# Fitting an antibody to an MPN domain

How does an antibody grip a surface where many residues offer little but backbone? This site on an MPN domain-containing protein is largely helical and rich in glycine, with hydrophobic and charged side chains scattered across it.

Target sequence: MVQMKQEFIEEMVAHAKADLPNECCGILAGPDGKVMKVYRMSNVEASPFRFVMDPGELVQIDTEAGENGWELLAIYHSHTRSEAYPSDTDVRIAGGTAGLWPDVRYVLVSLMDMDDPSVRIFDITNDVVTEEPLEVV

Starting antibody Fv: VH: EVQLVESGAEVKKPGSSVKVSCKASGGSFSLHVTSWVRQAPGQGLEWMGRIFPGLGKTRYAQKFQGRVTITADESTSTAYMELSSLRSEDTAVYYCARPLGPLDYQYLAYWGQGTTVTVSS VL: QSALTQPASVSGSLGQSVTISCTGTSSDVGRLNYLSWYQQHPGKAPNLMIYDDKRASGVSNRFSGSKSGNTASLTISGLQAEDEADYYCSSLTGNSVRVFGGGTKLTVL

All structures and binding outcomes here are computed predictions, not measurements. Antibody residues carry H: or L: for the heavy or light chain, target residues have no prefix, and numbering runs sequentially along each chain. Each variant is compared with its parent, the best design so far.

## H:L103F and H:Y105G

Problem: H:Leu103 rests against Val44, and H:Tyr105 hydrogen-bonds to the Gly96 backbone. What if the first grows and the second loses its side chain?

Solution: Predicted binding is about the same, so the parent stays. H:Gly105 makes no lasting contact, while H:Phe103 meets Pro55 and Leu58, so a gain may offset a loss.

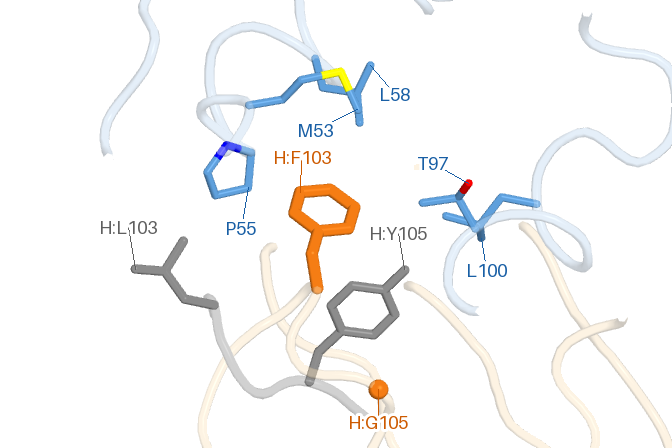
H:L103F and H:Y105G near Pro55, Leu58 and Leu100, with the parent overlaid on the new pose, old side chains gray, new ones orange and target residues blue. Each close-up shows one of several predicted models, with close polar atoms joined by dashes; the description keeps to bonds found in a majority of the models.

## H:P99S and H:P102S

Problem: H:Pro102 touches Pro55, while H:Pro99 has no stable target contact. Can serine replace both?

Solution: The variant is expected to bind about as well, and the parent is kept. H:Ser102 still touches Pro55, suggesting that this contact does not require a ring.

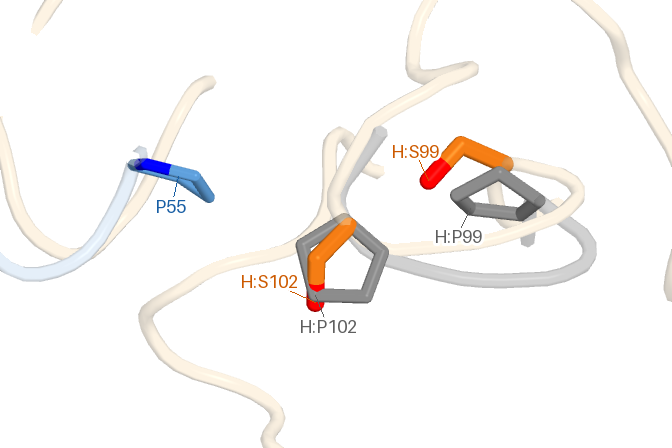
H:P102S and H:P99S, shown with Pro55.

## H:G54L and H:R59S

Problem: H:Gly54 grazes Val59, and H:Arg59 grazes Gly99. What do leucine and serine do here?

Solution: The variant is a far poorer predicted binder, with no reliable placement on the target. Leucine may crowd the loop or strain its backbone, though losing arginine could also matter.

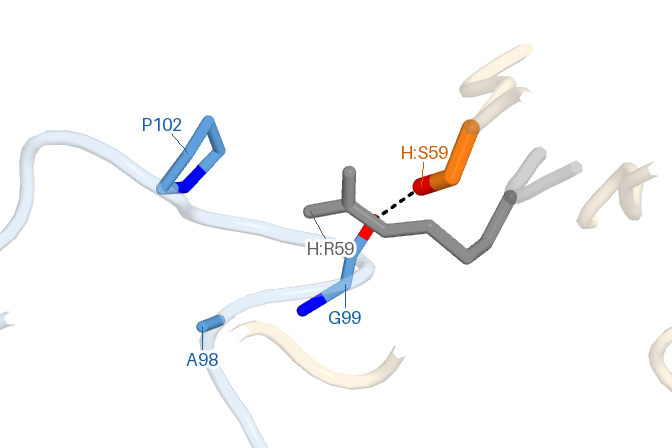
H:R59S beside Ala98, Gly99 and Pro102.

## H:K57R, H:Y105F and L:R98Q

Problem: H:Lys57 lies against Leu100 and Trp101 and hydrogen-bonds to the Leu100 backbone. H:Tyr105 bonds to Gly96, and L:Arg98 has no steady partner. What does changing all three do?

Solution: This variant is predicted to bind more tightly and becomes the parent. H:Arg57 keeps lysine's contacts, H:Phe105 settles against Gly96 and Leu100, and L:Gln98 stays unengaged. Elsewhere, H:Leu103 moves from Val44 to Met53, and L:Ser96 loses bonds to Gly95 and Gly99. Nonpolar packing by phenylalanine may help, but no substitution is tested alone.

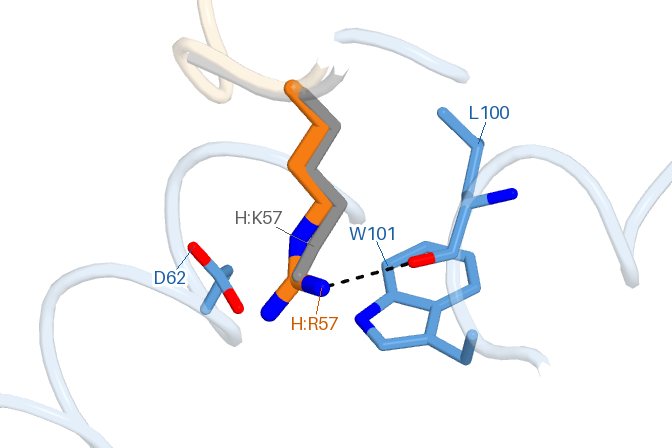
H:K57R with Asp62, Leu100 and Trp101.

## H:Q106G and H:L108M

Problem: Neither H:Gln106 nor H:Leu108 holds the target steadily in this parent. Do glycine and methionine make a difference?

Solution: The variant is expected to be a stronger binder and is carried forward. Neither new residue engages the target, while H:Phe52 leaves Val59 and L:Tyr34 loses its hydrogen bond to Arg92. The contacts do not explain the gain.

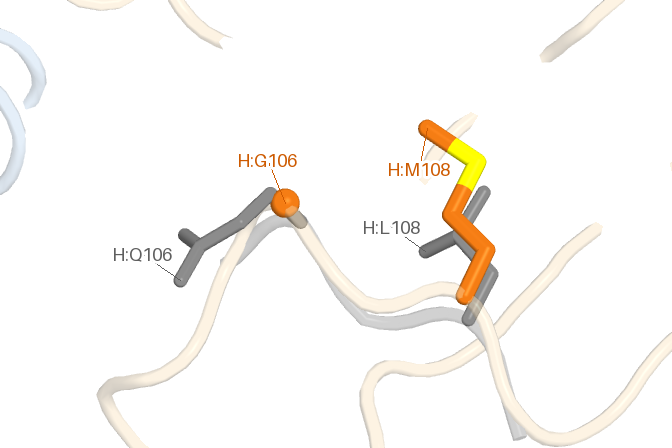
H:Q106G and H:L108M, with no target residue close enough to draw.

## L:R31S and L:Y34A

Problem: L:Arg31 forms a salt bridge with Asp127, and L:Tyr34 leans on Arg92. What happens when both shrink?

Solution: The variant is predicted to bind much more weakly. L:Ser31 only brushes Asp127, and L:Ala34 loses Arg92. Both side chains are probably too short, and new packing from L:Asn95 and L:Ser96 does not compensate.

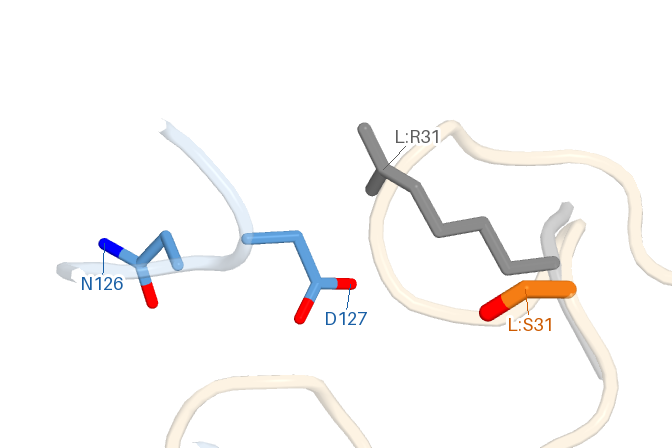
L:R31S near Asn126 and Asp127.

## H:R57K and H:F105G

Problem: H:Arg57 now forms a salt bridge with Asp62 alongside its earlier contacts, and H:Phe105 covers Gly96 and Leu100. How do lysine and glycine compare?

Solution: They give a poorer predicted binder. H:Lys57 keeps Leu100 and Trp101 but lacks the salt bridge, and H:Gly105 holds nothing steadily. Either loss could be responsible, despite added packing from H:Phe52 and H:Leu103.

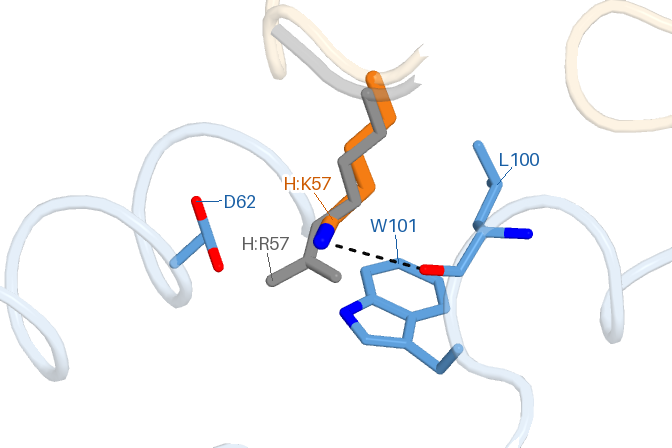
H:R57K with Asp62, Leu100 and Trp101.

## H:F52A and L:G94Q

Problem: H:Phe52 sits against Leu100, while L:Gly94 skims Gly95, Ala98, Asn126 and Asp127. What follows from trimming one and enlarging the other?

Solution: A much weaker binder is expected, and its position on the target is uncertain. Alanine may leave a hydrophobic gap, or glutamine may not fit where glycine does.

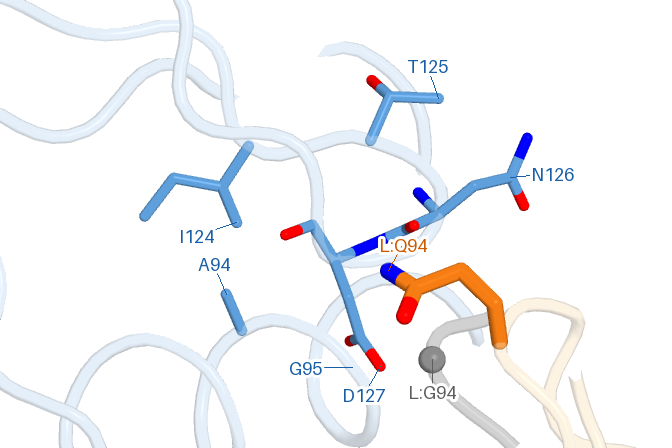
L:G94Q near Ala94, Gly95, Asn126 and Asp127.

## H:V33T and H:P99S

Problem: H:Val33 and H:Pro99 both lack lasting target contacts. What do small polar replacements change?

Solution: The variant is a better predicted binder and takes over as parent. Neither new residue engages the target, but H:Leu55 gains Leu58 as H:Leu103 releases it, and H:Phe105 reaches Thr97. The effect may be indirect, through loop shape. H:P99S also appears in an earlier neutral pair, but neither variant isolates it.

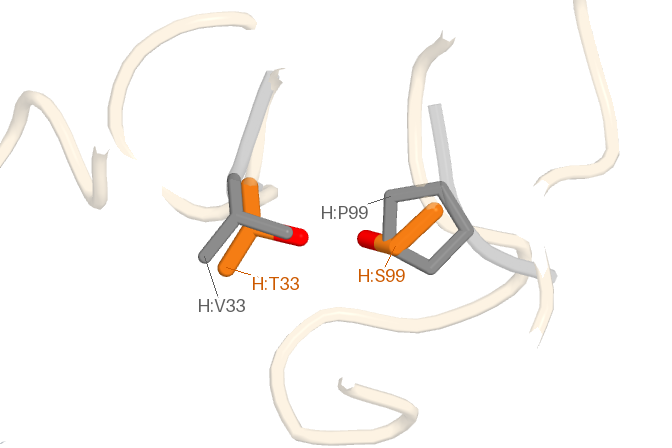
H:V33T and H:P99S, with no target residue in drawing range.

## H:T58A and H:G101N

Problem: H:Thr58 lightly touches Gly99, and H:Gly101 has no regular partner. How do alanine and asparagine fare?

Solution: Predicted binding is essentially unchanged, and the parent stays. H:Leu31 loses Val59, but both substituted positions remain peripheral, which probably explains their tolerance.

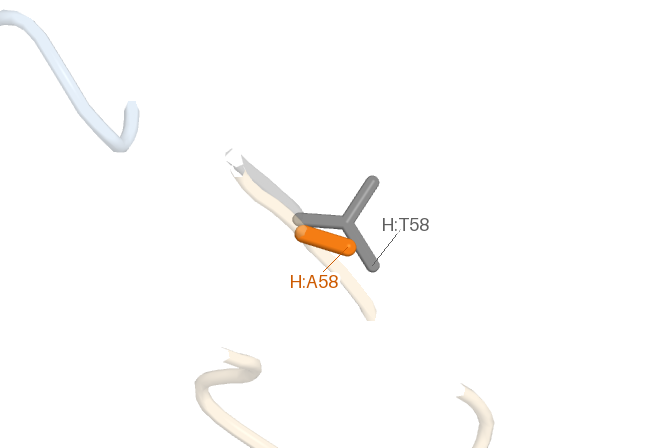
H:T58A, with no target residue near enough to show.

## H:F105H and L:N33D

Problem: H:Phe105 lies across Gly96, Thr97 and Leu100, and L:Asn33 touches Arg92. Do a polar ring and an acid suit these spots?

Solution: This variant is predicted to bind far more weakly. H:His105 hydrogen-bonds to the Gly96 backbone but loses Thr97, and H:Arg57 slips off Trp101. L:Asp33 still touches Arg92, yet sits near the similarly charged Asp127. Repulsion and poorer hydrophobic packing are both plausible causes.

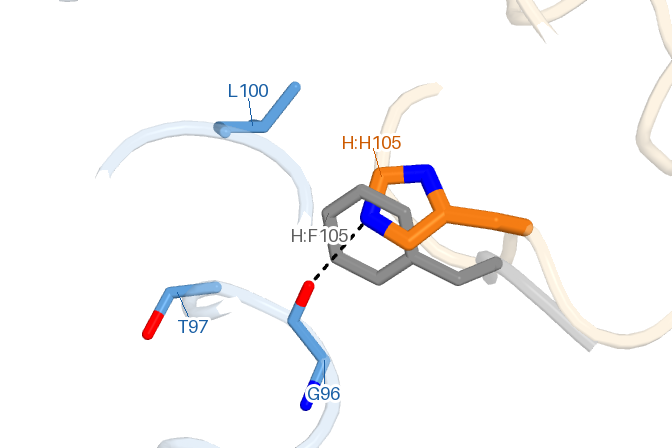
H:F105H with Gly96, Thr97 and Leu100.

## H:L31Q and H:R57F

Problem: H:Leu31 covers Pro55, Gly56 and Val59, while H:Arg57 engages Asp62, Leu100 and Trp101. What if the first turns polar and the second aromatic?

Solution: The result is a far poorer predicted binder with no dependable pose. Phenylalanine cannot supply arginine's charge or side-chain hydrogen bonds, and glutamine may suit the nonpolar patch badly.

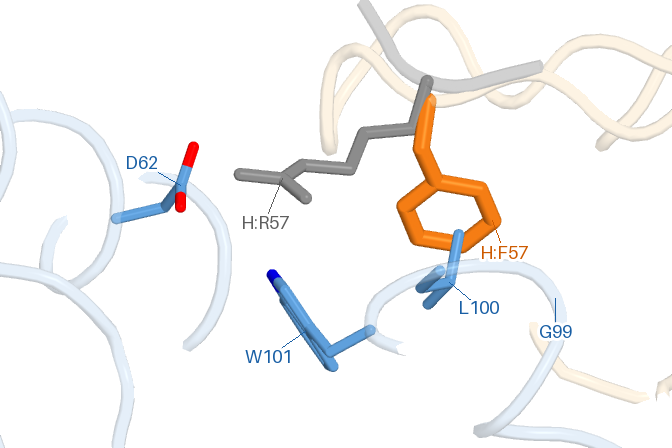
H:R57F near Asp62, Leu100 and Trp101, with the variant overlaid on the parent's pose.

## H:L31M and L:R31K

Problem: H:Leu31 contacts Pro55, Gly56 and Val59, and L:Arg31 pairs with Asp127. Are chemically similar residues interchangeable here?

Solution: The variant is expected to be a weaker binder. H:Met31 loses Gly56, and L:Lys31 touches Asp127 without a salt bridge. Shape and reach seem to matter even when hydrophobicity and charge are preserved.

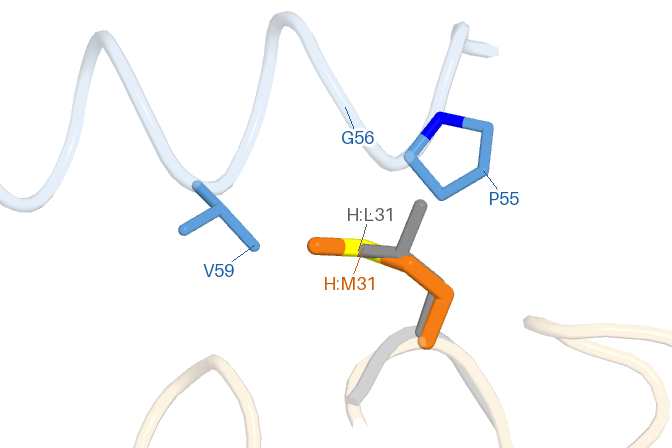
H:L31M beside Pro55, Gly56 and Val59.

## H:F52L and L:S96Y

Problem: H:Phe52 meets Leu100, and L:Ser96 hydrogen-bonds to the backbone of Gly95 and Gly96. What if one gives up a ring and the other acquires one?

Solution: The variant is predicted to bind much more weakly, and no trustworthy arrangement emerges. Tyrosine may block the close approach to the glycines, while leucine may cover Leu100 less well.

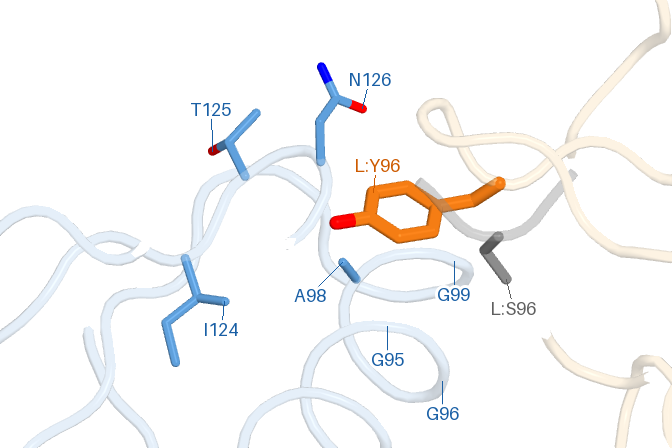
L:S96Y near Gly95, Gly96, Ala98 and Asn126.

## H:R57F and H:F105H

Problem: H:Arg57 spans Asp62, Leu100 and Trp101, and H:Phe105 spans Gly96, Thr97 and Leu100. How do phenylalanine and histidine behave together?

Solution: A far weaker binder is expected, too uncertainly placed to read its contacts. Lost charge pairing and a more polar ring against Leu100 could both contribute.

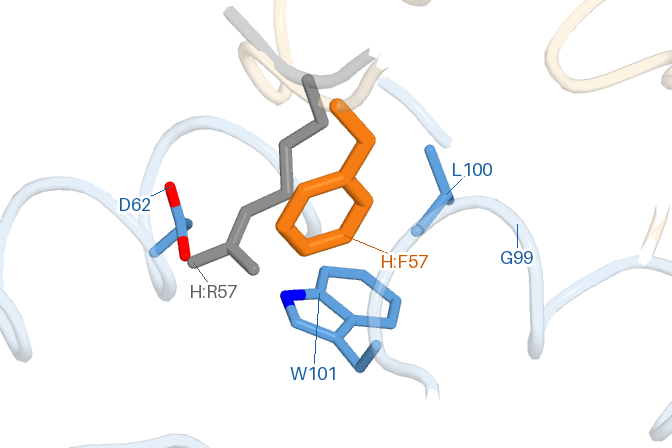
H:R57F superimposed on the parent's pose, with Asp62, Gly99, Leu100 and Trp101.

## What the target asks of a binder

The best design is the variant that adds H:V33T and H:P99S to the inherited H:K57R, H:Y105F, L:R98Q, H:Q106G and H:L108M. It is predicted to bind far more tightly than the starting antibody.

Final sequence: VH: EVQLVESGAEVKKPGSSVKVSCKASGGSFSLHTTSWVRQAPGQGLEWMGRIFPGLGRTRYAQKFQGRVTITADESTSTAYMELSSLRSEDTAVYYCARSLGPLDFGYMAYWGQGTTVTVSS VL: QSALTQPASVSGSLGQSVTISCTGTSSDVGRLNYLSWYQQHPGKAPNLMIYDDKRASGVSNRFSGSKSGNTASLTISGLQAEDEADYYCSSLTGNSVQVFGGGTKLTVL

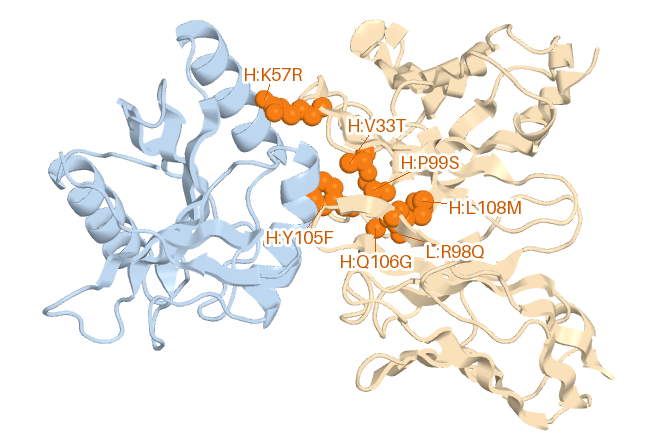
The whole final complex, with the target pale blue, the antibody pale orange and side chains that differ from the start as orange spheres.

The predictions favor a hydrophobic center, with H:Phe52, H:Leu55 and H:Phe105 around Leu100, and H:Leu31 over Pro55, Gly56 and Val59. They favor arginine opposite the acids, pairing H:Arg57 with Asp62 and L:Arg31 with Asp127. L:Asn33 and L:Tyr34 rest against Arg92, while the small L:Ser96 bonds to the glycine-rich backbone.

Because the substitutions come in groups, what to avoid is an inference: bulk at H:Gly54, L:Gly94 or L:Ser96, an acid near Asp127, polar residues in the hydrophobic center, and replacement of either salt-bridging arginine, even by lysine. Positions without steady target contact offer more freedom, and changes there can still improve predicted binding.